A nanobody against a Lactiplantibacillus Immunity protein 63 domain

An isoleucine, set between a lysine and a tyrosine on a helix rich in charged residues, marks the site studied here. The target was an Immunity protein 63 domain-containing protein from Lactiplantibacillus, possibly just one domain of it, and the binder was a nanobody. Nothing was measured at the bench: all structures and outcomes were computed.

Target sequence: MFKLSTEDLKIYILERVSRLGNINIKEYNFLENKHGSEDGFYIYSDGQRYHFVYSERGTENKHNVTDNLFEIAYWVISSITDTLAIRYVRTRVLPNQSQRKIIFDKKLSLLSIVGENYKKAGEIEISEILKTSPL

Starting nanobody: QVQLQESGGGLVQAGGSLRLSCAASGSVISISLEGWYRQAPGKQRELVAAIIRSGYIEYANSVKGRFTISRDNAANTVYLQMNSLKPEDTAVYYCNVVRLKGSNEIDIYWGQGTQVTVSS

Folding the sequences together gives this model.
Amino acid sequence: MFKLSTEDLKIYILERVSRLGNINIKEYNFLENKHGSEDGFYIYSDGQRYHFVYSERGTENKHNVTDNLFEIAYWVISSITDTLAIRYVRTRVLPNQSQRKIIFDKKLSLLSIVGENYKKAGEIEISEILKTSPL
Amino acid sequence: QVQLQESGGGLVQAGGSLRLSCAASGSVISISLEGWYRQAPGKQRELVAAIIRSGYIEYANSVKGRFTISRDNAANTVYLQMNSLKPEDTAVYYCNVVRLKGSNEIDIYWGQGTQVTVSS
Repeated sequence: MFKLSTEDLKIYILERVSRLGNINIKEYNFLENKHGSEDGFYIYSDGQRYHFVYSERGTENKHNVTDNLFEIAYWVISSITDTLAIRYVRTRVLPNQSQRKIIFDKKLSLLSIVGENYKKAGEIEISEILKTSPL
Repeated sequence: QVQLQESGGGLVQAGGSLRLSCAASGSVISISLEGWYRQAPGKQRELVAAIIRSGYIEYANSVKGRFTISRDNAANTVYLQMNSLKPEDTAVYYCNVVRLKGSNEIDIYWGQGTQVTVSS
């Protein structure tokens, strides 16, 4: 299967993120973090597979690998839309409503702006979360 | 700093063909991705086809086998050949270009749009 370089993967993903507007993505780095000194998300292609890494305090807390372009893009966009949805709740006064439901609904609306296939992937992911941690 | 000029839209009968063109001028050296999107009334804008300068090409499932994206580097022009057109292809078609700018920045430029109407 044809694999994008890290630079092409960056272009592919950033175009999709731009559909959401001007989004601060300082935590998302399109390179391999070989020395582990900085916190954040790292996205890269090794020519065969795509890598999504989260590093904190010099430790890799998450390292997901896939050969599927949609899947790597979804992981990055899902992470960004999680952050945006949580910020949406934090800037509102909603003491009488389930915050998790509002976060999930907001995330799905953001994913829909990126594309219908991203919204569908989000619905599946949220459904799995709710099986083990109901509202 | 990128200007886009679209052409080639119009009215066509189902089964017919059209070729859209999008000529880019200005700061074209760092264009990394070129694409065609469409928006039908009441619907969200959707990707139709895109080409990354490295050669990666993507098509929407609904147009695979009927539409072809291509690029003339000397003319800084991207084309969309649309064959076997269906009424469902009726939409405003927009070209866009993506320039890589800095380490985590891109610029996106859109054309004004060209109407494609497919009649039965």

Numbering runs sequentially along each chain and follows no antibody scheme. In the starting model, CDR1 lay against the target's Ile11, CDR2 covered its Asp8 and Tyr12, and CDR3 reached its Lys10 and Leu14. The nanobody's framework residue Tyr37 hydrogen-bonded to the target's Glu15 and Arg19.

1. S54Y, in CDR2, came out behind the starting design in the prediction. The binder's Ser54 had hydrogen-bonded to the target's Asp8, which the tyrosine only grazed. Tyrosine also has a hydroxyl, but probably held it too far out to reach the carboxylate. A new contact between the binder's Ile106 and the target's Glu15 did not compensate.

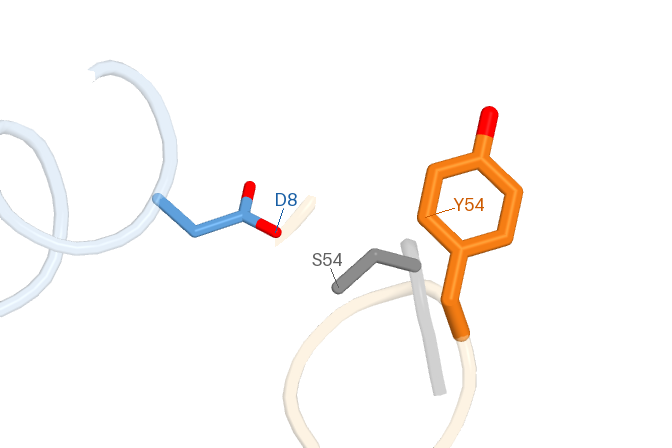
S54Y is shown beside the target's Asp8, with the old side chain in gray, the new one in orange and target residues in blue. Here and below, any dashes link polar atoms that lie close in one sampled model; only those that persist from model to model count as bonds in the text.

2. S32N/S103A/I108F, spanning CDR1 and CDR3, was strongly disfavored by the calculation. In the starting design, Ser32 had rested against the target's Ile11, the backbone of Ser103 had bonded to its Lys10, and Ile108 had brushed its Ser18. Each replacement added bulk or removed a hydroxyl, but the variant could not be placed reliably, so the cause remained open.

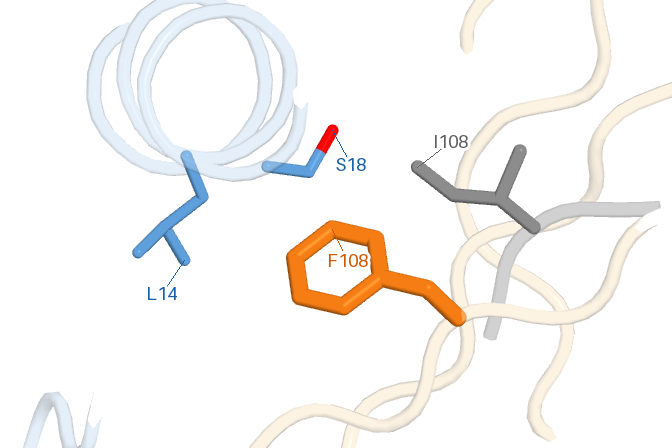
I108F is shown with the target's Leu14 and Ser18.

3. The calculation disfavored N104D, in CDR3. The binder's Asn104 had hydrogen-bonded to the target's Lys10 and to the backbone of its Tyr28, whereas aspartate only skimmed Lys10 and Ile25. The two side chains have nearly the same shape, which suggested that the amide's ability to donate a hydrogen bond mattered. Added packing of the binder's Tyr37 and Val98 against the target's Arg19 and Glu15, respectively, was not enough.

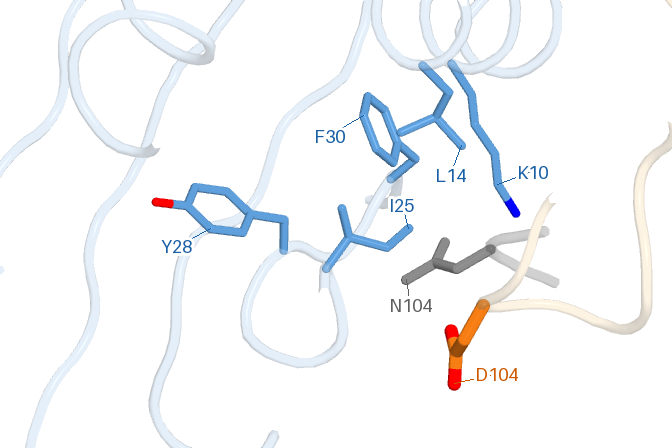
N104D is shown among the target's Lys10, Leu14, Ile25, Tyr28 and Phe30.

4. N104K, at the same CDR3 position, came out far behind in the prediction. No trustworthy binding mode emerged to replace the one in which asparagine bonded to the target's Lys10 and Tyr28. Lysine can donate hydrogen bonds, but it is long and would bring a positive charge near Lys10. With both charges faring worse, the spot seemed to prefer a compact, neutral amide.

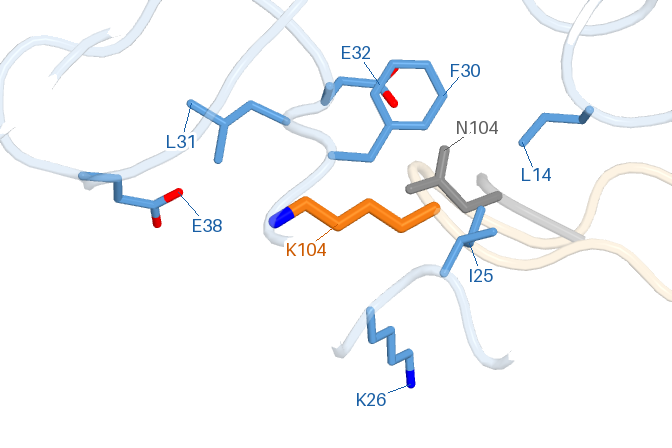
N104K is shown with target residues including Leu14, Ile25, Phe30 and Glu32.

5. I52N/Y56M, both in CDR2, was heavily disfavored. The binder's Ile52 had lain against the target's Asp8, and Tyr56 had nestled among its Phe2, Leu4, Tyr12 and Leu69. The variant's position on the target was uncertain. Making one side chain polar and trading a broad ring for a flexible chain plausibly spoiled this largely hydrophobic contact, though the two effects could not be separated.

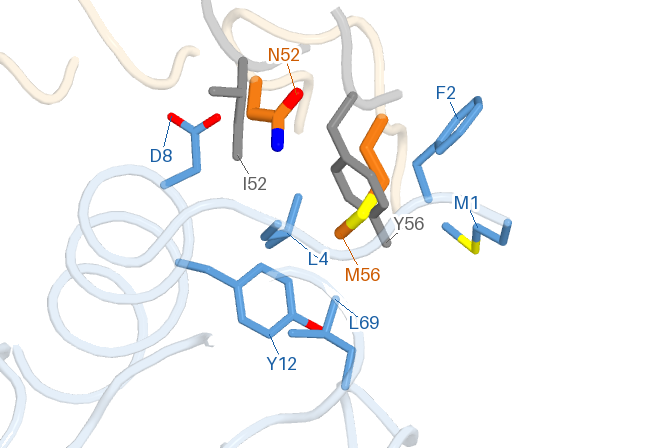
I52N/Y56M is shown with the target's Phe2, Leu4, Asp8, Tyr12 and Leu69.

6. L33M, in CDR1, came out ahead in the prediction and became the best design so far. Leucine had contacted the target's Ile11; methionine kept that contact and also reached its Glu15, one helical turn along. The longer, unbranched side chain probably covered more of the helix. CDR3 also sat differently in this model, without the hydrogen bonds that Ser103 and Asn104 had made to the target.

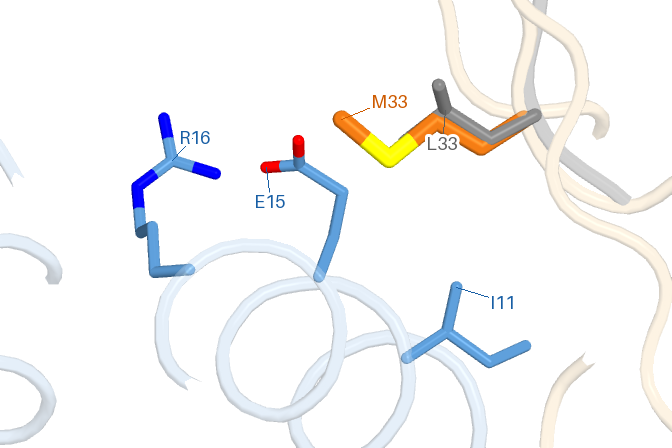
L33M is shown against the target's Ile11, Glu15 and Arg16.

7. M33S/I52T/N104D, with a change in each CDR, fell far behind the L33M design in the prediction. The binder's Ser33 still met the target's Ile11 but no longer its Glu15. Thr52 hydrogen-bonded to the target's Asp8 and touched Ile11, while giving up isoleucine's contacts with Leu4 and Tyr12. Position 104 made only glancing contact before and after. Elsewhere, the binder's Leu100 gained the target's Lys10 and its Tyr56 lost the target's Leu69. Lost hydrophobic packing may have outweighed the new hydrogen bond.

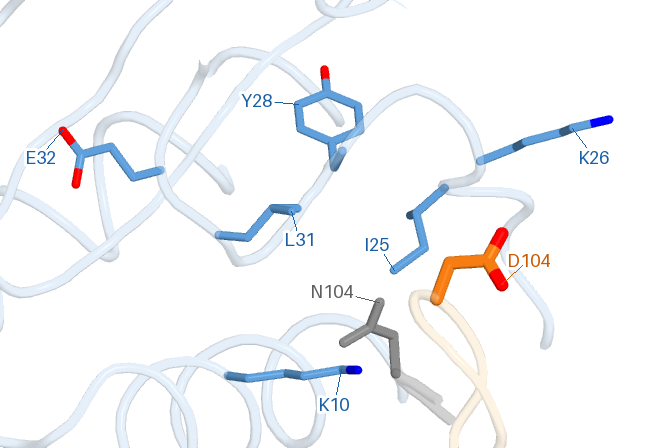
N104D is shown near the target's Lys10, Ile25, Lys26 and Tyr28.

8. The calculation strongly disfavored V28I/M33T/R99I, in CDR1 and CDR3. Of the binder residues replaced, only Met33 had made steady contact, with the target's Ile11 and Glu15. A short, branched threonine might not span that pair, but this was conjecture, since the variant had no dependable modelled complex.

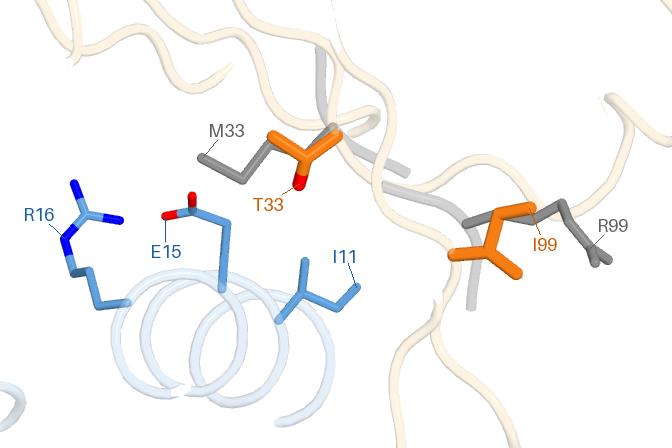
M33T/R99I is shown with the target's Ile11, Glu15 and Arg16.

9. M33D/E34M, at adjacent CDR1 positions, also came out far behind. The binder's Glu34 had had no steady partner, while the change at 33 put a short, negative side chain where methionine had covered the target's Ile11 and Glu15. Repulsion from Glu15 was one possibility, although the prediction could not settle where the variant sat.

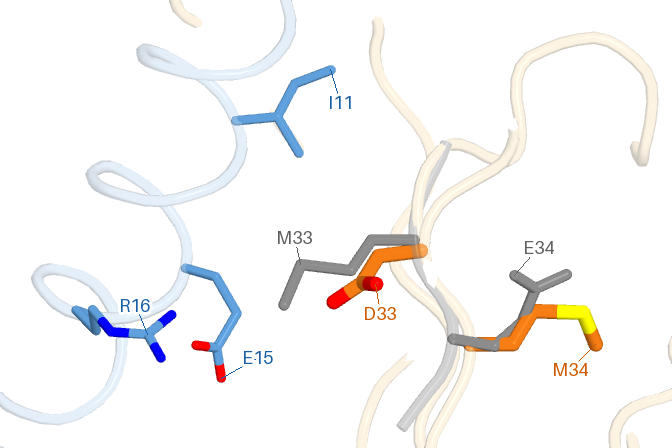
M33D/E34M is laid onto the earlier design's pose, beside the target's Ile11, Glu15 and Arg16.

10. S32A/S54R/E105F, spread over the three CDRs, was disfavored by a wide margin. The binder's Ser32 had touched the target's Ile11, Ser54 had bonded to its Asp8, and Glu105 had made no lasting contact. Arginine might have paired with Asp8, yet no credible complex resulted. It may have been too long for serine's place, though the other changes could equally have been responsible.

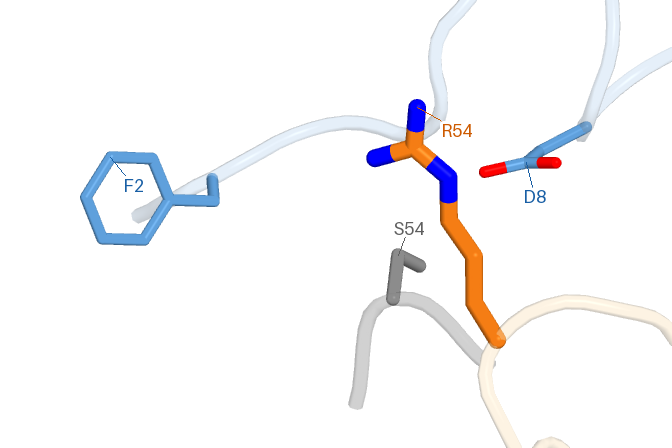
S54R is shown with the target's Phe2 and Asp8.

11. R99I/S103G, both in CDR3, was favored by the calculation and, added to L33M, became the best design so far. Neither position held a steady contact before or after. Their neighbours gained instead: the binder's Leu100 met the target's Lys10, and Asn104 met its Phe30. Glycine's backbone freedom, isoleucine's more restricted shape, or both may have helped the loop settle. R99I had also been part of variant 8, so a change from a losing combination could still belong in a winning one.

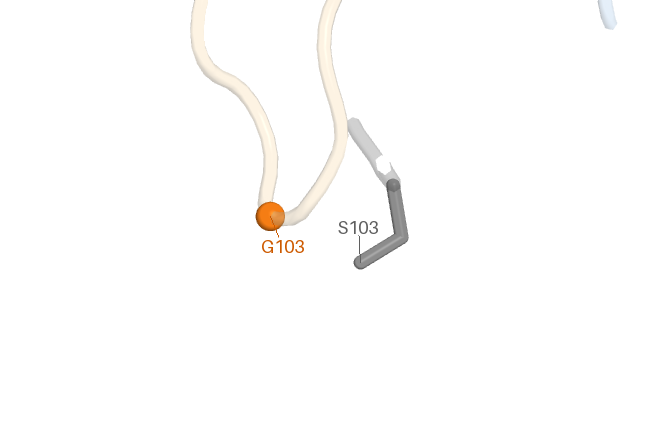
S103G is shown with the old binder laid onto the new pose and no target residue near enough to draw.

12. E58T, in CDR2, came out about level in the prediction and was not kept. The binder's Glu58 had formed a salt bridge with the target's Arg16, and had both lain against and hydrogen-bonded to its Tyr12. Threonine scarcely reached either, and the binder's Tyr56 lost Tyr12 as well. These interactions apparently added little overall, perhaps because water competes well for charged groups at a protein surface.

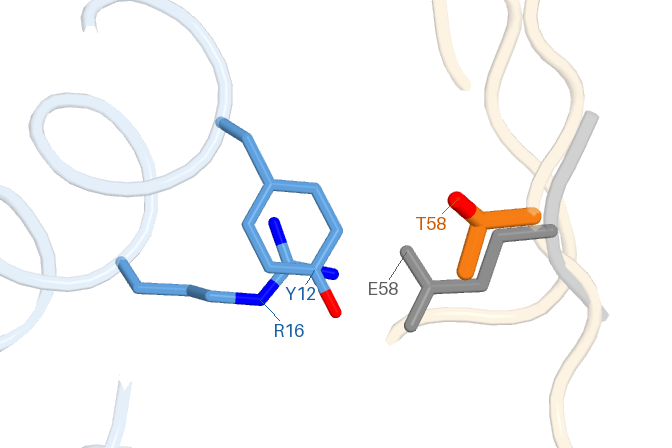
E58T is shown with the target's Tyr12 and Arg16.

13. M33Y/E58M/I106L, with a change in each CDR, came out ahead and became the best design so far, retaining R99I/S103G. The binder's Tyr33 covered the target's Ile11 and Glu15, as methionine had. Met58 lay against the target's Tyr12 without glutamate's hydrogen bond or its salt bridge to Arg16. Leu106 kept the target's Leu14 but let go of Ser18. A broad ring on the helix and a nonpolar partner for Tyr12 may have fitted more snugly, but the contacts did not clearly explain the gain, and no single change could be credited.

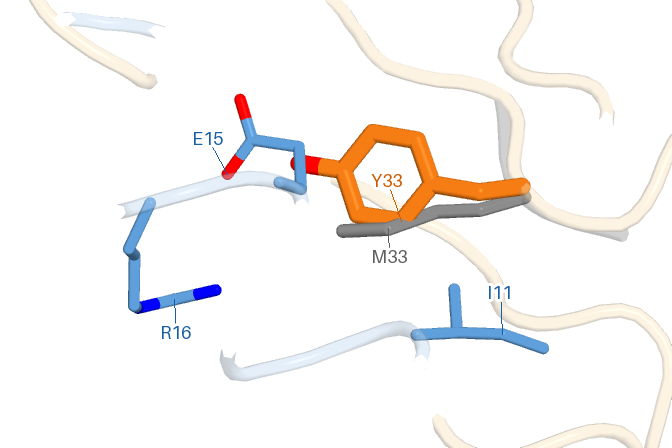
M33Y is shown against the target's Ile11, Glu15 and Arg16.

14. Y33N/L106N, in CDR1 and CDR3, was strongly disfavored by the calculation. The binder's Tyr33 had covered the target's Ile11 and Glu15, and Leu106 its Leu14. With asparagine at both positions, the model found no reliable placement. Small polar amides were probably poor partners for the neighbouring hydrophobic side chains of Ile11 and Leu14.

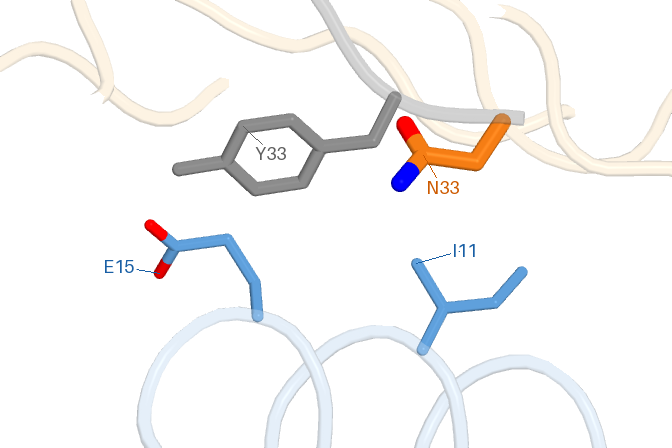
Y33N is shown with the target's Ile11 and Glu15.

15. S54I/L106F, in CDR2 and CDR3, trailed far behind in the prediction. Isoleucine removed the hydroxyl that had bonded to the target's Asp8, and phenylalanine enlarged the side chain facing its Leu14. The modelled complex was too uncertain to tell whether the missing bond, crowding or both were at fault.

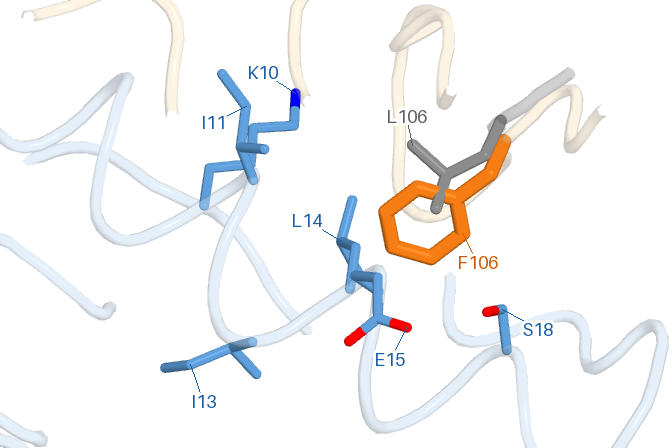
L106F is laid onto the earlier design's pose, with target residues including Lys10, Ile11, Leu14 and Ser18.

16. The calculation heavily disfavored Y56F/N104Y, in CDR2 and CDR3. The binder's Phe56 preserved tyrosine's contacts with the target's Phe2, Leu4 and Leu69. Tyr104 kept the target's Leu14 and Ile25 and added Lys10, but lost the hydrogen bonds that Asn104 had by then made to the backbone of Ile25 and Tyr28. That loss was the likelier cause, in keeping with variants 3 and 4, although Y56F was never tried alone.

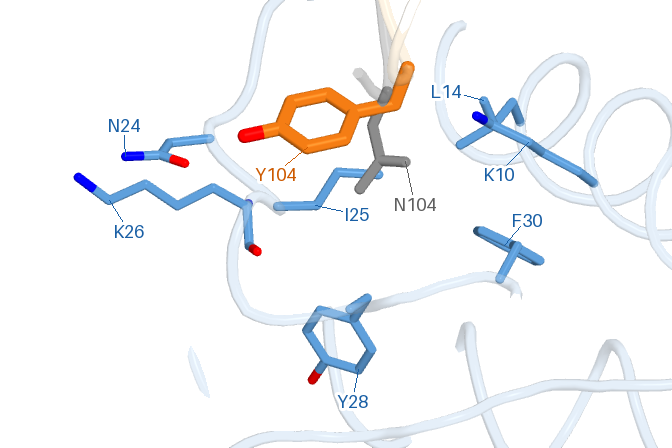
N104Y is shown among target residues including Lys10, Leu14, Ile25 and Tyr28.

17. I52V/S54K/Y56F, all in CDR2, came out far behind in the prediction. The binder's Ile52 and Ser54 had both engaged the target's Asp8, and Tyr56 its Phe2, Leu4 and Leu69. The variant could not be positioned with confidence. The changes at 52 and 56 were conservative, which cast suspicion on the long lysine at 54 without isolating it.

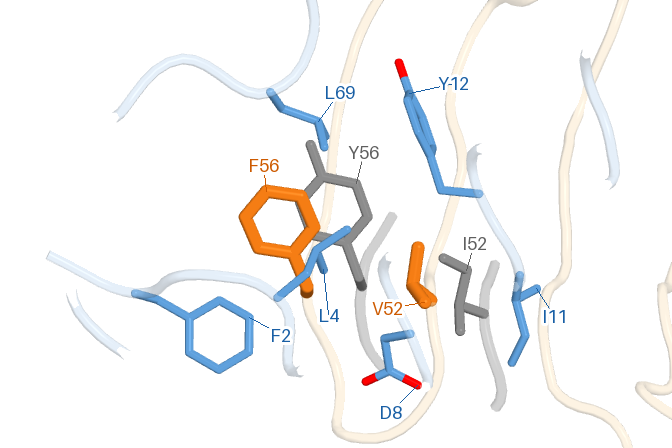
I52V/S54K/Y56F is represented by its changes at 52 and 56, with the target's Phe2, Leu4, Asp8, Ile11, Tyr12 and Leu69.

The best design overall was variant 13, which differed from the start by L33Y/E58M/R99I/S103G/I106L. It came out far ahead of the starting design in the prediction, with a confidently modelled interface. In that model the binder's Arg53 also formed a salt bridge with the target's Glu7, and the backbone of Gly103 bonded to its Lys10.

Final nanobody: QVQLQESGGGLVQAGGSLRLSCAASGSVISISYEGWYRQAPGKQRELVAAIIRSGYIMYANSVKGRFTISRDNAANTVYLQMNSLKPEDTAVYYCNVVILKGGNELDIYWGQGTQVTVSS

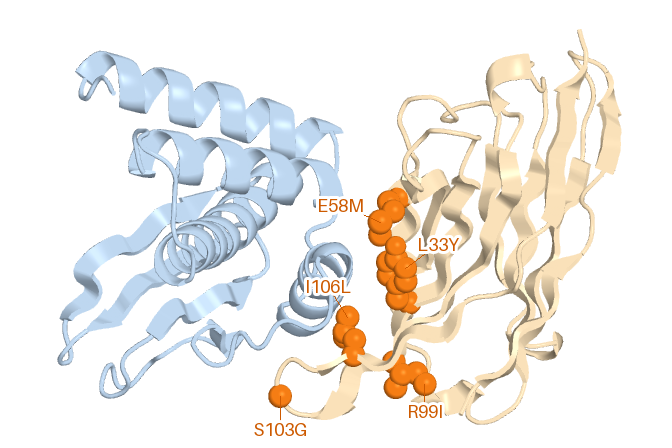
The final complex is shown with the target in pale blue, the binder in pale orange and the side chains that differ from the start as orange spheres.

For this target, the predictions favored hydrophobic cover along the helix, held by a few well-placed hydrogen bonds. Binder position 33 did best with a large, uncharged side chain, methionine or tyrosine, spanning the target's Ile11 and Glu15. The best design also used an aliphatic residue at 106 against the target's Leu14, isoleucine at 52 against its Asp8, and an aromatic ring at 56 against its Phe2, Leu4 and Leu69. Position 58 did not need its salt bridge to the target's Arg16 and accepted methionine beside Tyr12. In CDR3, Ile99 and Gly103 were favored as a pair.

The polar side chains that the predictions favored keeping were the binder's Ser54, facing the target's Asp8, and Asn104, facing the backbone of its Ile25 and Tyr28. Every variant that replaced either came out behind. The calculations argued against bulk at 54, against charge or a large ring at 104 and, on the weaker evidence of combined changes, against small polar residues at 33, 52 and 106.